The target was a YncE family protein from Streptomyces decoyicus.

Target sequence: MHRTYQEKQRVTVAGSSPAGLAVNERSGAAYATDLANDRIIEITPRARTPRLIPAGDGPLSIALSRDGRTAYAAGQADGALSLIDLRKGIVTKKVPTGAGALSVTTDPASGRALVANRTDATVTVVDELSHMRARHAAGPVKSREAFVPGLPCRHGACW

Starting minibinder sequence: MKIAIIISMEDLDDNRIKLLVRNPDGTLDELIGEKVESKDGVDKYKFPPNEKYDNDYIIFKVESV

Structure prediction before any mutation:
Amino acid sequence: MHRTYQEKQRVTVAGSSPAGLAVNERSGAAYATDLANDRIIEITPRARTPRLIPAGDGPLSIALSRDGRTAYAAGQADGALSLIDLRKGIVTKKVPTGAGALSVTTDPASGRALVANRTDATVTVVDELSHMRARHAAGPVKSREAFVPGLPCRHGACW
Amino acid sequence: MKIAIIISMEDLDDNRIKLLVRNPDGTLDELIGEKVESKDGVDKYKFPPNEKYDNDYIIFKVESV
């Protein structure tokens, strides 16, 4: 009897302030927001050190595109969604969303990013251009999005 | 303040979406938002006040396995 084994990696990055997490379950790569340093941290099973990828200001929440090639990072500080090309490690686009942008998820059926804007009670839907995906590559990549538990919310301010 | 997890979305027509959300107690609700802005593949939807969620409700997606 063999055992299929998959564990979360435990990584400490000095001075980091992790808030959100998404995992590409096909590759095993994990992506954590680093709120205080305006970046995301990529951790892969084979890499010995994490990759540090610039993101928008104060990222709180992260989701992955269905093909796992784009990260969506949402931050309350700049009210925008950063689209991050994960191969190149760069922000390719910043999309204004709404006041108090707090969380982002990817709708599995459409592949669109959904950003919840706490302060104005709106959801911003971002439709990434479909021609940017490799159509003959694998199908949608499984991912998990996480919210940091216990962040207090007071009168339209959440942290 | 109330927190609900977005499970999925559905376009109802050109101006409305429906979100399926899960409440902290595990119950499901459907919330209908109306488009208030549309530009370059970015659409913004307003969700009107709802007595279950009051005027300052926030809709989250939280995932953990």

All structures and effects on binding described here were a model's best estimates, not measurements.

The first variant changed binder glutamate 63 to alanine, at a loop position that had grazed the target's Arg144. Its predicted interaction with the target was weakened. Ala63 made no lasting contact, so a weak attraction between opposite charges may have been lost.

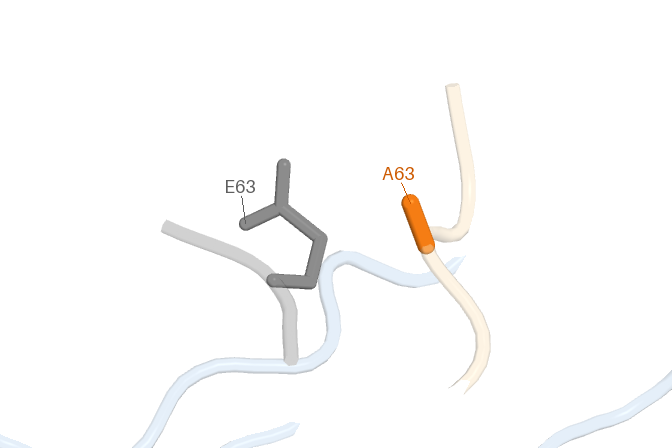
Glutamate 63 to alanine, with the old binder overlaid on the new pose, the old side chain gray and the new one orange; target residues, blue in close-ups, are too distant to appear. Throughout, dashed lines are the polar contacts of just the one model drawn; the description keeps to bonds found in a majority of the models.

Phenylalanine 60 to leucine altered a binder loop residue that had brushed target Ser103. For predicted binding, the mutation was neutral. The binder shifted and Leu60 kept the same light touch, suggesting that the aromatic ring had added little.

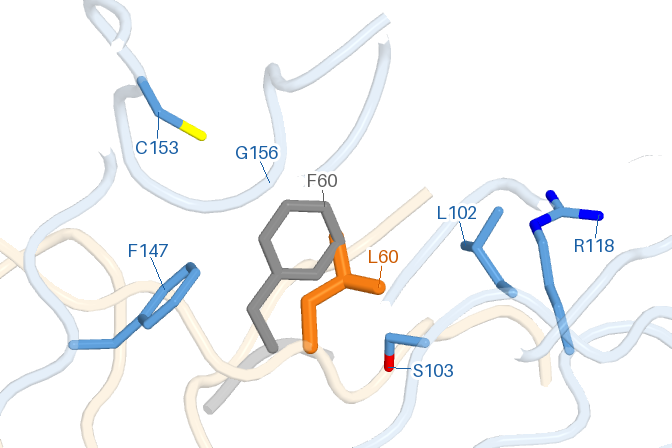
Phenylalanine 60 to leucine, near target Ser103, Arg118 and Phe147.

The next variant combined isoleucine 6 to glutamate with lysine 44 to asparagine. In the binder's first strand, Ile6 had rested against target Leu114; in its fourth, Lys44 had formed a salt bridge with target Asp120 and lain against Thr122. Predicted binding trailed far behind that of the current lead, and the binder could not be placed reliably. Putting a charge beside leucine and losing the salt bridge were both plausible causes.

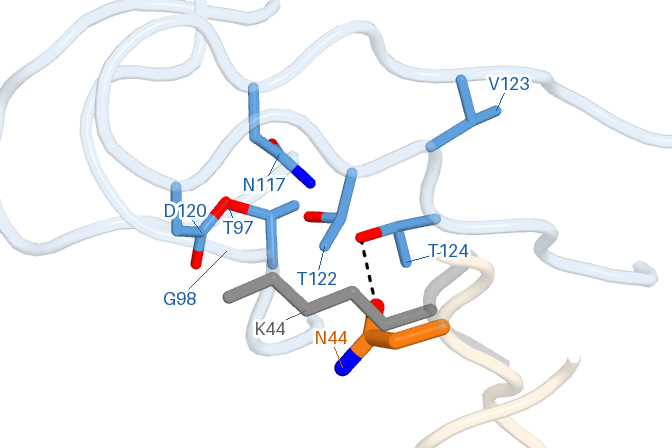
Lysine 44 to asparagine, near target Asp120 and Thr122.

Aspartate 43 to leucine was paired with phenylalanine 47 to lysine. These binder residues had made backbone hydrogen bonds to target Val125 and Ala121, respectively, and the Phe47 ring had contacted Val123. With both mutations in place, modelled binding was weaker than for the current lead. No dependable pose emerged. Lysine may have suited the nonpolar surface at Val123 poorly, though its effect could not be separated from that of Leu43.

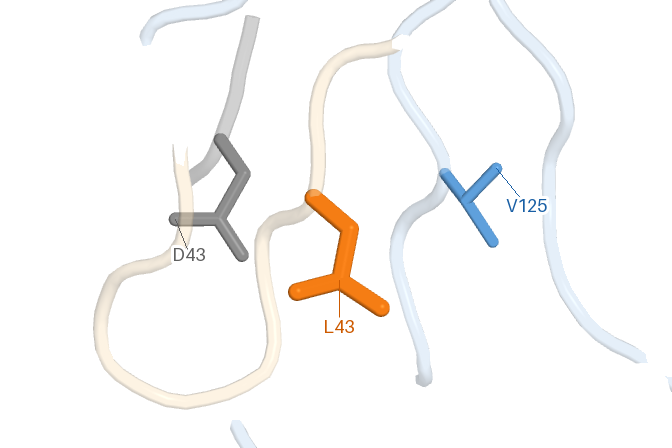
Aspartate 43 to leucine, beside target Val125.

Aspartate 11 to proline replaced a residue in the binder's first strand that had formed a salt bridge with target Arg112. This variant was expected to bind less strongly. The binder moved, and Pro11 only skimmed Arg112. Proline has no charge to pair with arginine and lacks a backbone NH, so it could have both cost the bridge and disturbed the strand.

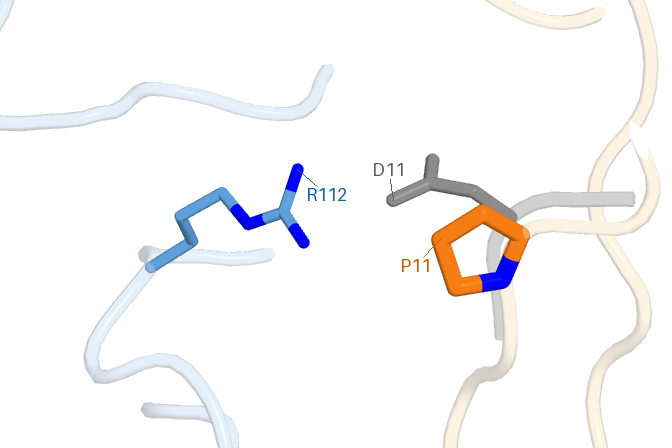
Aspartate 11 to proline, beside target Arg112.

Methionine 1 to tryptophan came with lysine 44 to glutamate. The binder's Met1 had been in slight contact with target Arg118, while Lys44 had engaged Asp120 and Thr122. The predicted change in binding was a large decrease, and the binder's position was uncertain. Glu44 would probably have repelled Asp120, although the bulky Trp1 may also have contributed.

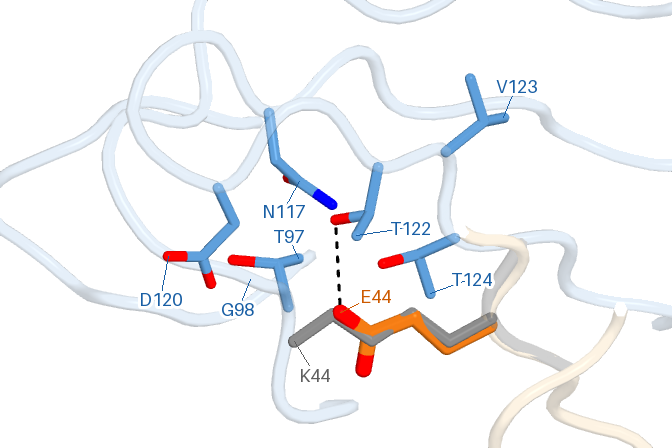
Lysine 44 to glutamate, near target Asp120 and Thr122.

Another variant carried serine 8 to valine, aspartate 11 to arginine and lysine 44 to alanine. Binder Ser8 had grazed target Asp107, and Asp11 and Lys44 had bridged to target Arg112 and Asp120. The modelled interaction was greatly weakened, with no trustworthy placement. Giving up both salt bridges and setting a positive charge opposite Arg112 seemed the likeliest explanation.

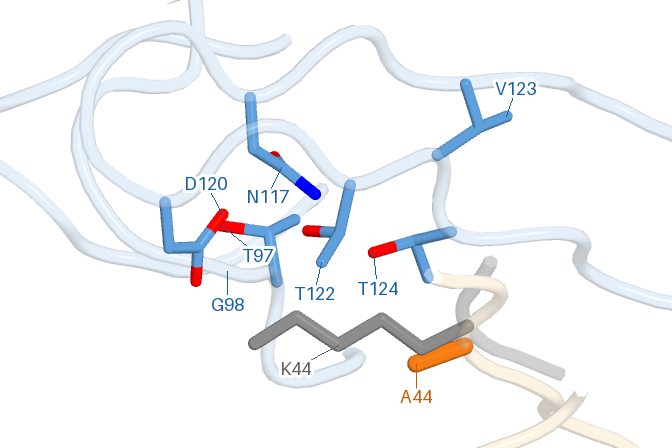
Lysine 44 to alanine, near target Asp120 and Thr122.

Lysine 44 to glutamate was then combined with lysine 46 to alanine and lysine 61 to leucine. Alongside Lys44's salt bridge, binder Lys46 had hydrogen-bonded to the backbone of target Asp120 and lain against Ala121 and Thr122; Lys61 had brushed Ser103, Glu145 and Phe147. For predicted binding, the combination was highly detrimental, and the pose was again unreliable. Every replacement of Lys44 had now accompanied a large loss, pointing to its salt bridge, though it had never been mutated alone.

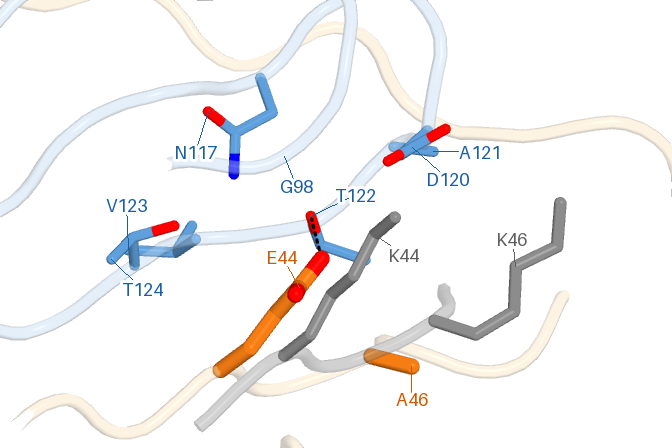
Lysine 44 to glutamate and lysine 46 to alanine, near target Asp120, Ala121 and Thr122.

Methionine 9 to tyrosine was tried with tyrosine 57 to phenylalanine. Met9, in the binder's first strand, had made a backbone hydrogen bond to target Asp107 and nestled against Asp107, Arg112, Leu114 and Val125. Tyr57, in the fifth strand, had skimmed Arg118 and Ala121. Predicted binding surpassed that of the current lead, and this variant took its place. Tyr9 hydrogen-bonded to Asp107 and Ser110 and kept the packing except at Val125, while Phe57 settled against Arg118. Tyrosine's ring and hydroxyl may have suited this partly polar patch, but either mutation could have produced the gain.

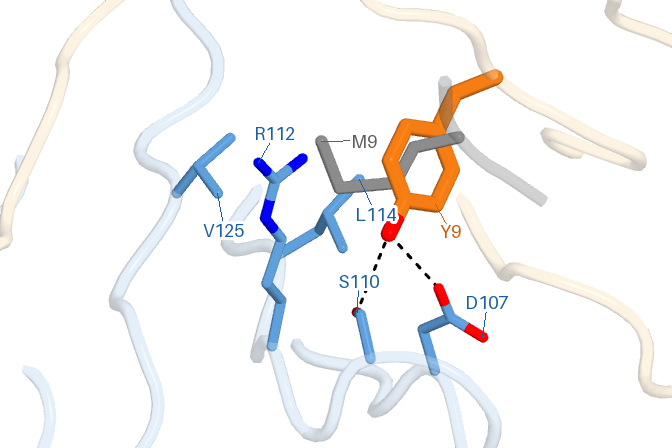
Methionine 9 to tyrosine, among target Asp107, Ser110, Arg112, Leu114 and Val125.

Valine 62 to alanine shortened a binder loop residue that had leaned on target Thr105. Modelled binding was weaker than for the current lead. The pose changed and Ala62 scarcely reached Thr105, so valine's methyl groups had probably supplied useful packing in this particular design.

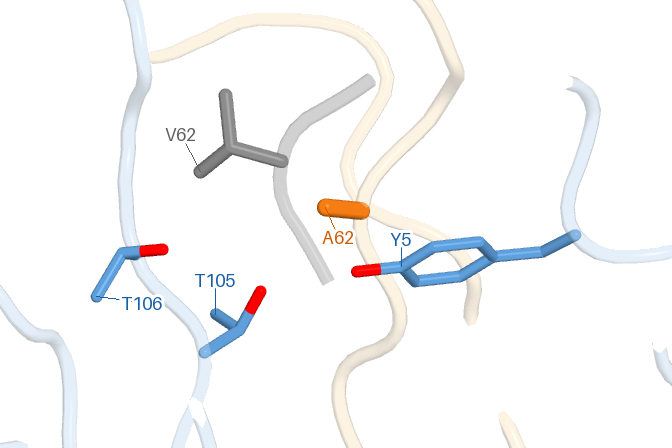
Valine 62 to alanine, near target Thr105 and Thr106, with the old binder overlaid on the new pose.

Phenylalanine 47 to isoleucine changed the loop residue just after the binder's fourth strand, which had bonded to the backbone of target Ala121 and contacted Val123. The variant was expected to bind more strongly and became the current lead. Ile47 kept the backbone bond and fitted against Ala121, Thr122 and Val123. The binder also shifted, bringing its Ile59 onto target Thr105, Leu114 and Val115. A smaller nonpolar side chain apparently allowed a better fit both locally and farther away.

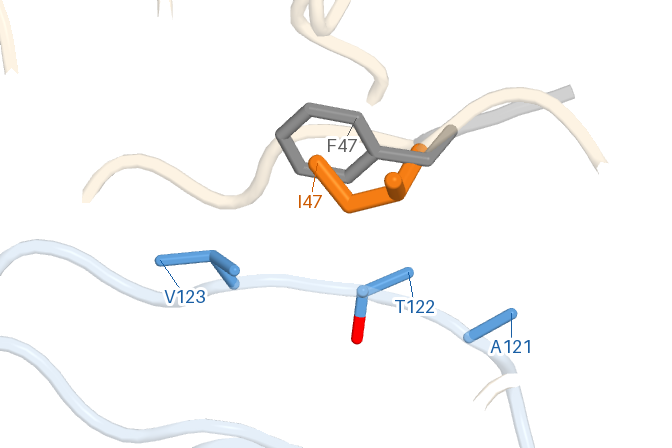
Phenylalanine 47 to isoleucine, beside target Ala121, Thr122 and Val123.

Isoleucine 58 to leucine altered a residue in the binder's fifth strand that had rested on target Phe147. There was essentially no change in predicted binding. In a shifted pose, Leu58 lay against Ser103 instead, perhaps trading one contact for another of similar value.

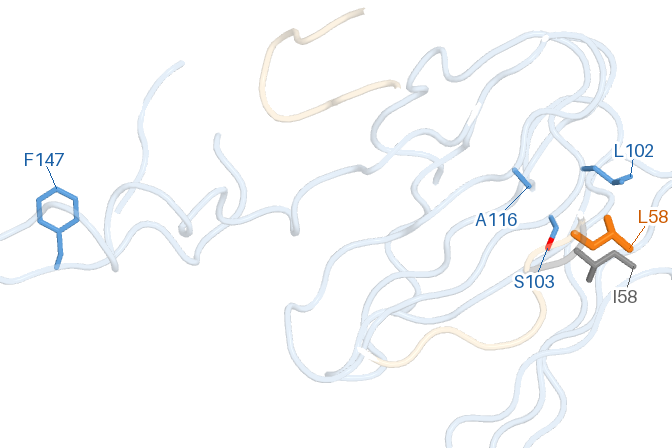
Isoleucine 58 to leucine, near target Ser103 and Phe147.

Isoleucine 47 to leucine was paired with isoleucine 58 to valine. Binder Ile47 had contacted target Ala121, Thr122 and Val123, and Ile58 had contacted Phe147. The predicted interaction was preserved, and the current lead was kept. Leu47 retained the backbone bond and the packing except at Thr122, while Val58 still met Phe147. Both positions seemed to tolerate similar aliphatic side chains.

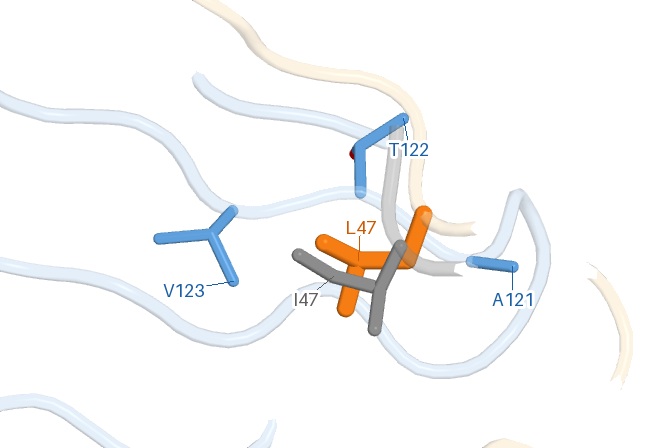
Isoleucine 47 to leucine, beside target Ala121, Thr122 and Val123.

Serine 8 to glycine, aspartate 43 to serine and valine 62 to alanine were introduced together. In the current lead, Ser8 had no persistent target contact, Asp43 bonded to the backbone of target Val125, and Val62 leaned on Thr105. For predicted binding, the combination was beneficial, and it became the current lead. The binder shifted, Gly8 stayed clear of the target, Ser43 kept the backbone bond, and Ala62 only grazed Thr105. These contacts did not explain the gain. Ala62 had been unfavorable alone in an earlier design, so its cost may have been outweighed or may have depended on the pose.

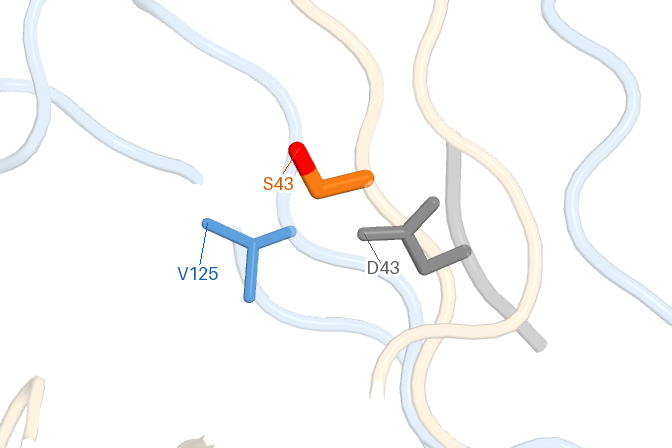
Aspartate 43 to serine, beside target Val125.

Valine 65 to alanine trimmed the binder's C-terminal residue, which had made no stable target contact. Modelled binding resembled that of the current lead. Although the pose moved, Ala65 also stayed off the target, which probably explained the tolerance.

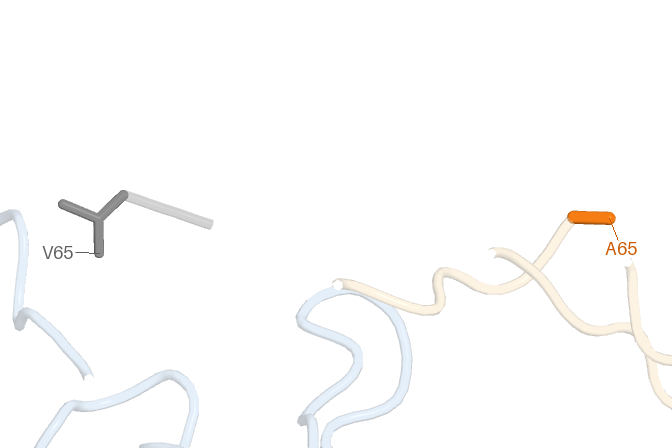
Valine 65 to alanine, with the old binder overlaid on the new pose and no target residue near enough to draw.

Glycine 33 to alanine, in the binder's third strand, was combined with glutamate 63 to alanine. Neither original residue touched the target consistently in the current lead. With both mutations in place, predicted binding was about the same, and they were not carried forward. Neither new alanine engaged the target, though a shift brought binder Ala62 against target Phe147. Glu63 may have become dispensable once it no longer reached Arg144.

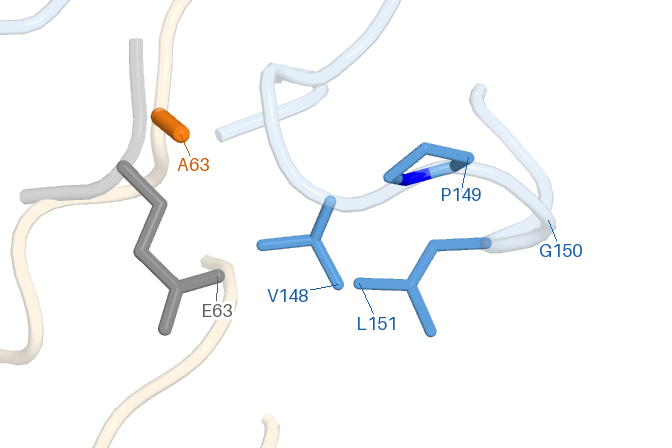
Glutamate 63 to alanine, near target Val148, Pro149, Gly150 and Leu151.

The best design overall carried serine 8 to glycine, methionine 9 to tyrosine, aspartate 43 to serine, phenylalanine 47 to isoleucine, tyrosine 57 to phenylalanine and valine 62 to alanine. It was predicted to bind far better than the starting design, with a confidently modelled interface.

Final sequence: MKIAIIIGYEDLDDNRIKLLVRNPDGTLDELIGEKVESKDGVSKYKIPPNEKYDNDFIIFKAESV

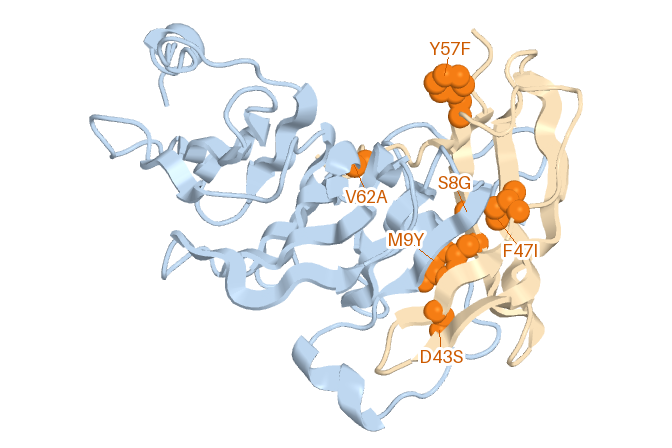
The final complex, with the target pale blue, the binder pale orange and the side chains that differ from the start as orange spheres.

The predictions favored a binder whose fourth strand paired with the target's backbone, with binder Gly41, Ser43, Tyr45 and Ile47 bonding to target Asp127, Val125, Val123 and Ala121. Nonpolar packing supported this pairing: binder Val42 against target Val95 and Val126, Tyr45 against Val125, and isoleucine or leucine at position 47, preferred over phenylalanine, against Ala121 and Val123.

Elsewhere, they favored lysine at binder position 44 opposite target Asp120, aspartate at 11 opposite Arg112, and tyrosine at 9, which hydrogen-bonded to Asp107 and covered Leu114, although it was only tested together with Phe57. The changes to avoid were removing or reversing either salt-bridging charge and, less certainly, placing charged side chains against target Leu114 or Val123.